# Designing a minibinder for a Burkholderia carrier domain-containing protein

Target sequence: MSVTWSKTMTTPETSSPVQSAELIAQMLLQIVPDVLKRAEVSSGEDLFATYGMQSLTALRVVVAMRARNIGLSIGDLYLHRTIDAVAGHLASVSASAPRT

Starting binder: SNHIKEILAMSKAERRKPKKFGKESLKDAEKYHRIFKKAGDKYMAKIFKNVAKDLKKLIRDIENA

Co-folded model of the target and the binder:
Amino acid sequence: MSVTWSKTMTTPETSSPVQSAELIAQMLLQIVPDVLKRAEVSSGEDLFATYGMQSLTALRVVVAMRARNIGLSIGDLYLHRTIDAVAGHLASVSASAPRT
Amino acid sequence: SNHIKEILAMSKAERRKPKKFGKESLKDAEKYHRIFKKAGDKYMAKIFKNVAKDLKKLIRDIENA
Repeated sequence: MSVTWSKTMTTPETSSPVQSAELIAQMLLQIVPDVLKRAEVSSGEDLFATYGMQSLTALRVVVAMRARNIGLSIGDLYLHRTIDAVAGHLASVSASAPRT
Repeated sequence: SNHIKEILAMSKAERRKPKKFGKESLKDAEKYHRIFKKAGDKYMAKIFKNVAKDLKKLIRDIENA
């Protein structure tokens, strides 16, 4: 396979998009209803109180997000509770000042 | 539950990722249990204690499968 037209034109640093809260929320809106066996989930509703998320369903969300290279932790879900708040937290961690 | 049965039906190689992330999540839950227990937040401490209990069971079931 030829690599001449895409390889050299790749911008290595700028081609890696910052994970926006909006993008992360969209990923969660696709994953969480499937994990909870629901047709849809409101991004502003408490996943635990309204939708009955439990430790094992939360872990499945963590696994699915880790497969997409999003560093979601099980603590993030319990502390922030809604898709919107989790997405905002994850975006702020990825967009915060560099650790260098 | 159905989620545990689904994981246990996977091959040993396929179970490596759920086992790894389960152990990481267990450490996280134990950390927050200690933080909230020290802070006197009994509600959140109990939540993370129960999360840790469930994850220990999952990891044990994966290791024994």

All structures and binding effects here are model predictions, and experiments could show something different.

## 1. Val51Ile

Val51Ile scores below the starting binder, which remains the template, the best design so far and the basis for each mutation. In binder helix 3, Val51 rests against target Tyr78. Isoleucine adds just one carbon, yet the design cannot be placed on the target with confidence. The site may have little room to spare.

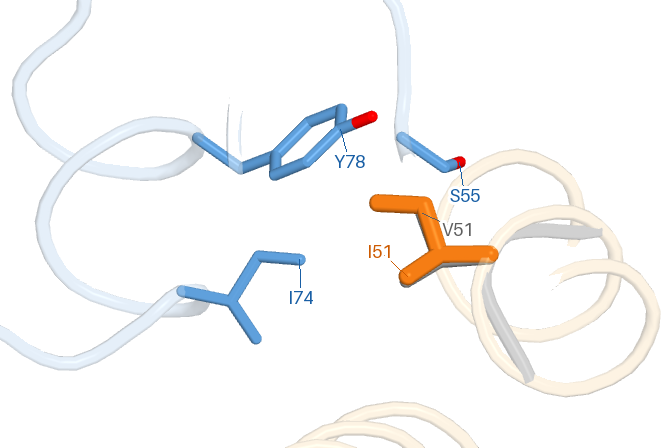
Val51Ile, laid onto the earlier design's pose, with the old side chain gray, the new one orange, and target Ser55, Ile74 and Tyr78 blue. Only one of the repeated predictions is pictured each time, with dashes for its possible hydrogen bonds; the text follows the consensus of the predictions, so the two can differ.

## 2. Leu58Gln

With Leu58Gln, the modelled interaction gets weaker, so leucine stays. Farther along helix 3, binder Leu58 makes a hydrophobic contact with target Leu56. A polar amide is probably a poorer partner for that side chain, although the variant's pose is too uncertain to confirm this.

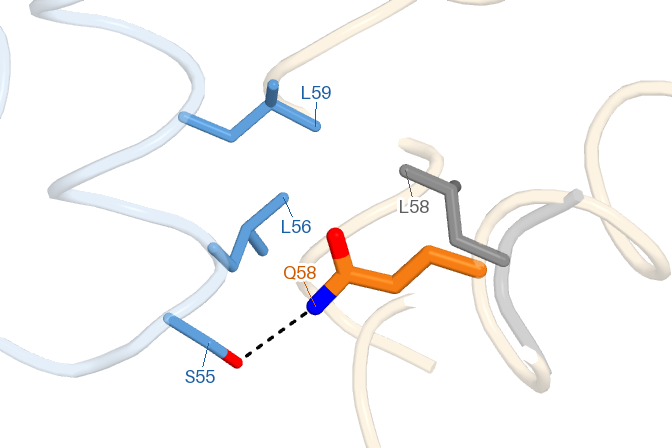
Leu58Gln beside target Ser55, Leu56 and Leu59.

## 3. Phe21Ile

Phe21Ile ranks far better and becomes the template. In binder helix 2, both side chains lie against target Val63 and Arg66, while elsewhere binder Asp28 loses its packing against target Ile74. These contacts do not explain the gain, but a compact aliphatic group may fit the target helix better than a broad ring.

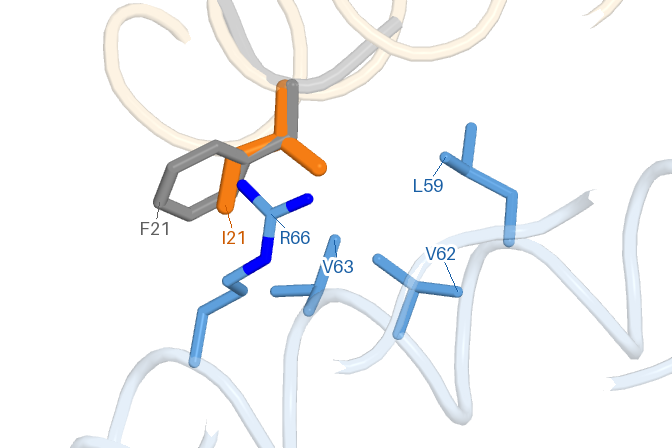
Phe21Ile with target Leu59, Val62, Val63 and Arg66.

## 4. Met44Ile

Met44Ile underperforms in silico by a wide margin and is dropped. Either residue at this helix 3 position only grazes target Leu79, so the contacts offer no explanation. One possibility is that isoleucine, which branches close to the backbone, sits less comfortably in the binder's helix than flexible methionine.

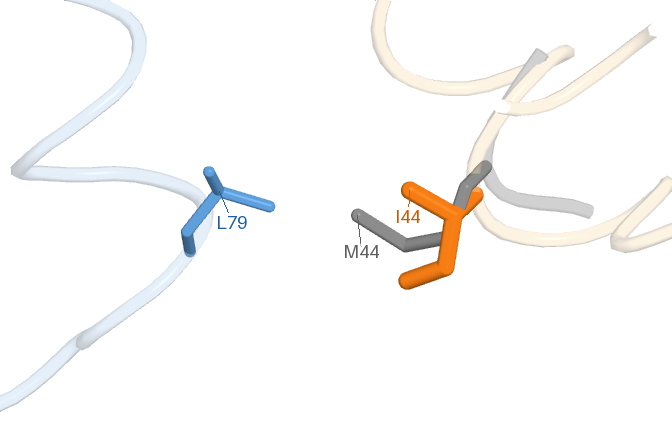
Met44Ile near target Leu79.

## 5. Ile21Glu

Ile21Glu scores far below the template, which keeps its isoleucine. Glutamate still touches target Val63 and replaces the packing against target Arg66 with a salt bridge. An exposed charge pair must compete with water, and this one apparently cannot make up for the lost nonpolar surface.

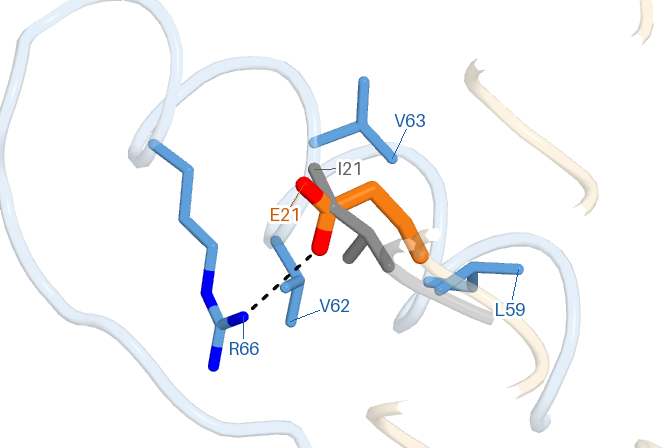
Ile21Glu alongside target Leu59, Val62, Val63 and Arg66.

## 6. Val51Ser

Under Val51Ser, the modelled interaction gets much weaker, and no reliable pose emerges. Small, polar serine presumably cannot reproduce valine's hydrophobic contact with target Tyr78. Since the larger isoleucine also ranks worse, this position seems sensitive to both size and polarity. Valine is retained.

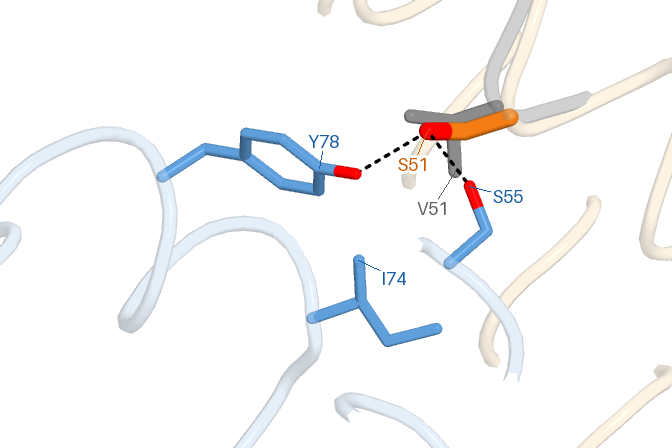
Val51Ser with target Ser55, Ile74 and Tyr78.

## 7. His3Lys

His3Lys ranks far worse and is set aside. In helix 1 of the template, His3 only brushes target Thr57, and lysine finds no lasting partner at all. Losing so light a contact seems too little to explain the drop, but the added positive charge may be unwelcome near target Arg60.

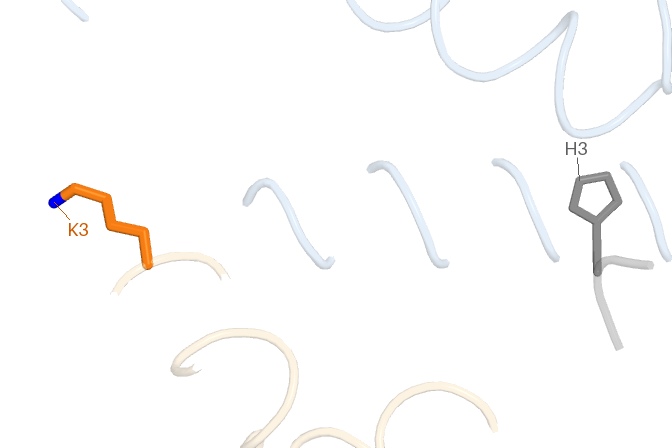
His3Lys, with the old binder laid onto the new pose and no target residue close enough to draw.

## 8. His3Glu

His3Glu strongly outperforms the template in silico and is carried forward alongside Phe21Ile. Where histidine skims target Thr57, glutamate lies against target Trp5, Leu56 and Arg60 and forms a backbone hydrogen bond with that tryptophan. Binder Val51 also gains contact with target Ser55. The opposite outcomes for lysine and glutamate suggest that a negative charge suits the surroundings of the target's arginine.

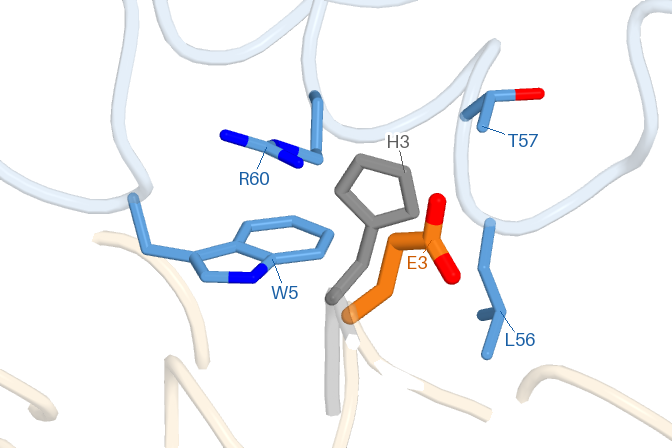
His3Glu with target Trp5, Leu56, Thr57 and Arg60, the old binder laid onto the new pose.

## 9. Ser25Val

The Ser25Val design scores far below the template and is not kept. In binder helix 2, serine touches target Ile74, and valine reaches target Leu59 as well. However, binder Asp28 loses its hydrogen bond to the backbone of target Gly75, and binder Phe48 loses contact with target Leu79. The extra bulk may wedge the surfaces apart, so a new contact has to be weighed against losses elsewhere.

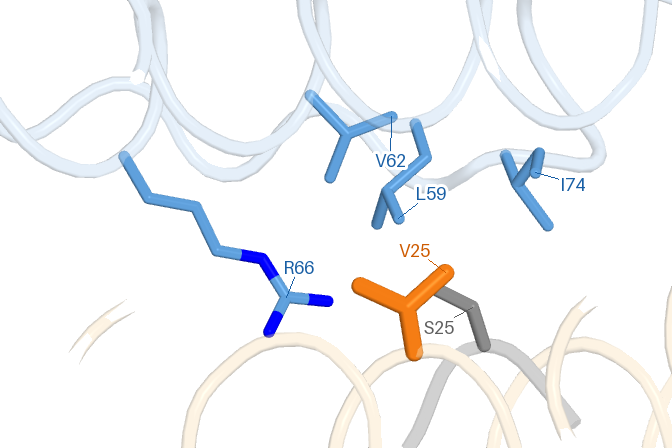
Ser25Val among target Leu59, Val62, Arg66 and Ile74.

## 10. Pro18His

With Pro18His, the modelled interaction gets stronger, and the mutation joins the template. This helix 2 position trades proline's contact with target Trp5 for histidine's with target Val63. Binder Ile7 now meets target Arg60, and binder Leu55 meets target Leu59. Proline restricts the backbone, so replacing it may help the binder settle against the target helix.

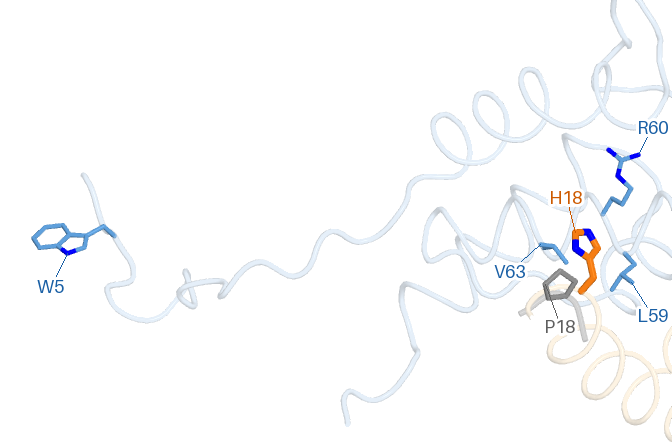
Pro18His with target Trp5, Leu59, Arg60 and Val63.

## 11. Ile7Val

Ile7Val ranks about level with the template, which stays as it is. Isoleucine in binder helix 1 leans on target Arg60, whereas the shorter valine makes no consistent contact with the target. That bit of packing therefore appears to contribute little.

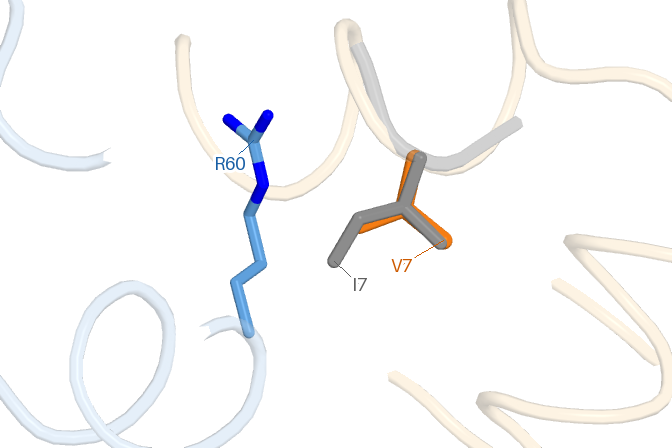
Ile7Val near target Arg60.

## 12. Asp28Gln

Asp28Gln leaves the modelled interaction essentially unchanged and is not adopted. From binder helix 2, both residues hydrogen-bond to the backbone of target Gly75. Glutamine exchanges packing against target Ile74 for a hydrogen bond to target Ser73. Meanwhile, binder Ile21 picks up target Leu59, and binder Tyr32 loses target Gly75. The preserved backbone bond may matter more than the charge.

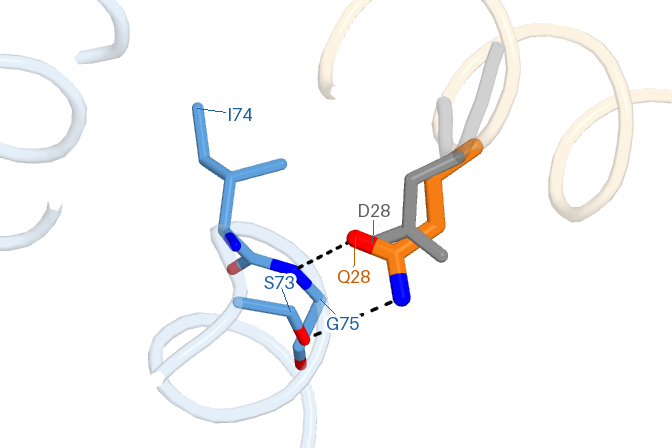
Asp28Gln beside target Ser73, Ile74 and Gly75.

## 13. Ile47Tyr

Ile47Tyr scores on a par with the template, so isoleucine remains in helix 3. Tyrosine preserves the packing against target Tyr78 and adds hydrogen bonds to that residue's backbone and to target Arg81.

Elsewhere, binder Glu6, Lys17 and His18 gain contacts with target Leu56, Val63 and Leu59, respectively. Binder Glu3, which in the current template touches target Thr57 and forms a salt bridge with target Arg60, loses both interactions, and binder Ile4 parts from target Leu56. The gains and losses plausibly cancel.

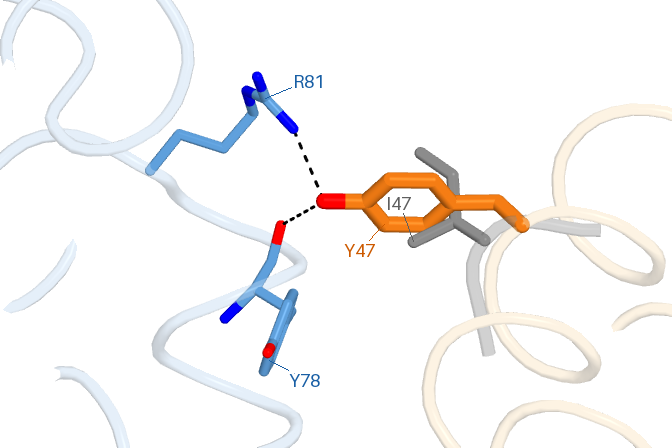
Ile47Tyr with target Tyr78 and Arg81, the old binder laid onto the new pose.

## 14. Met10Trp

Met10Trp underperforms in silico and is discarded. Methionine, in a binder loop, lightly touches target Arg60, while tryptophan holds no stable contact. Binder Lys17 and Leu55 gain target Val63 and Ile74, respectively, but binder Glu3 and Ile4 lose the same interactions as in design 13. That design holds level, so these losses alone are an unlikely cause. A large ring left without a partner may add a cost.

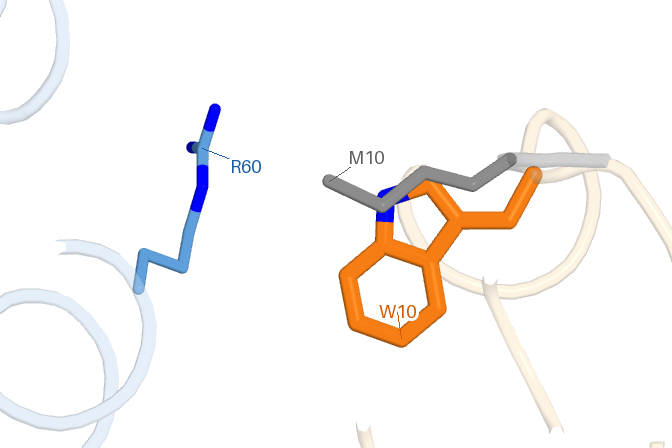
Met10Trp near target Arg60.

## 15. Ile47Val

For Ile47Val, the ranking hardly moves, and the template is unchanged. Valine sits against target Tyr78 just as isoleucine does. With tyrosine also tolerated, binder position 47 seems to accept a range of sizes that maintain this contact.

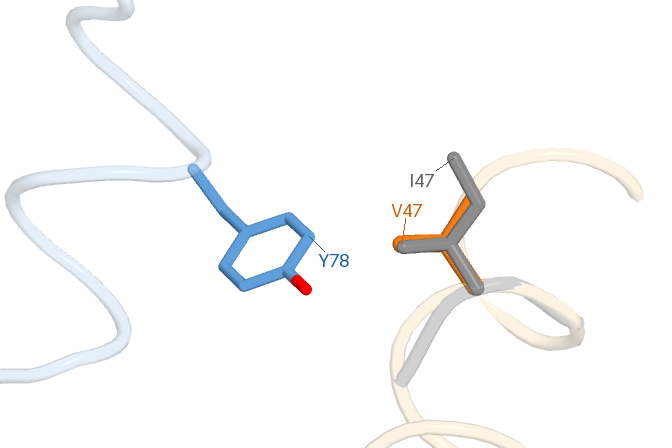
Ile47Val beside target Tyr78.

## 16. Leu58Ile

Leu58Ile roughly matches the template in silico and is not taken up. Isoleucine keeps leucine's contact with target Leu56 and adds target Ser55. Binder Glu6 gains target Leu56, and binder His18 gains target Leu59 and Arg60, while the losses at binder Glu3 and Ile4 recur. Set against the glutamine result, this suggests that hydrophobicity matters more here than exact shape.

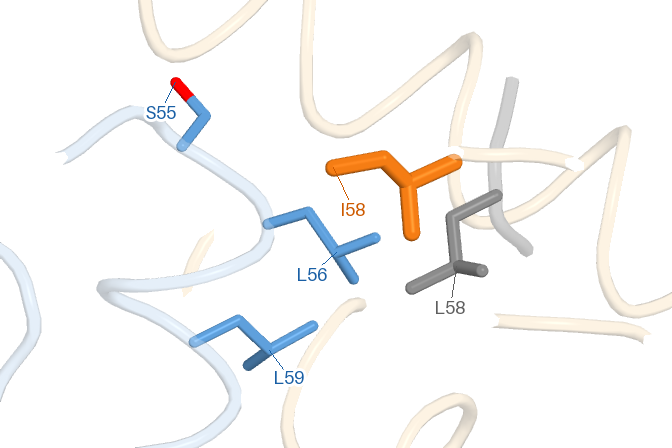
Leu58Ile with target Ser55, Leu56 and Leu59.

## What the predictions favor

The best overall is design 10, His3Glu + Pro18His + Phe21Ile, which ranks far better than the starting binder and has a confidently predicted interface.

Its sequence: SNEIKEILAMSKAERRKHKKIGKESLKDAEKYHRIFKKAGDKYMAKIFKNVAKDLKKLIRDIENA

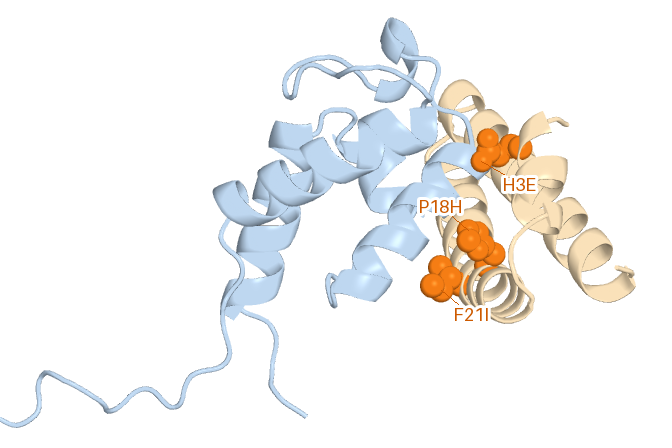
The final complex, with the target pale blue, the binder pale orange, and the side chains of His3Glu + Pro18His + Phe21Ile as orange spheres.

The predictions favor a closely fitted nonpolar surface against the target's helices. Binder position 21 does best with isoleucine against target Val63 and Arg66, and position 51 with valine against target Ser55 and Tyr78. Position 58 takes leucine or isoleucine against target Leu56, and position 47 accepts valine, isoleucine or tyrosine. Binder Tyr32, Phe36 and Phe48 gather around target Leu79, and binder Leu55 covers target Leu59, although no mutation tests them.

Polar contacts complete the interface. Glutamate is favored at binder position 3, where it pairs with target Arg60, and histidine at 18, against target Val63. Aspartate or glutamine at 28 supplies the hydrogen bond to the backbone of target Gly75. Also present but untested are salt bridges from binder Glu6 to target Lys37 and Arg60 and from binder Glu24 to target Arg66, plus a hydrogen bond from binder Asp54 to target Ser55.

On the binder, the predictions disfavor lysine at 3, tryptophan at 10, phenylalanine at 21 and isoleucine at 51, as well as the polar replacements tried at 21, 51 and 58. They also favor keeping small Ser25 and flexible Met44 over the branched residues tried there.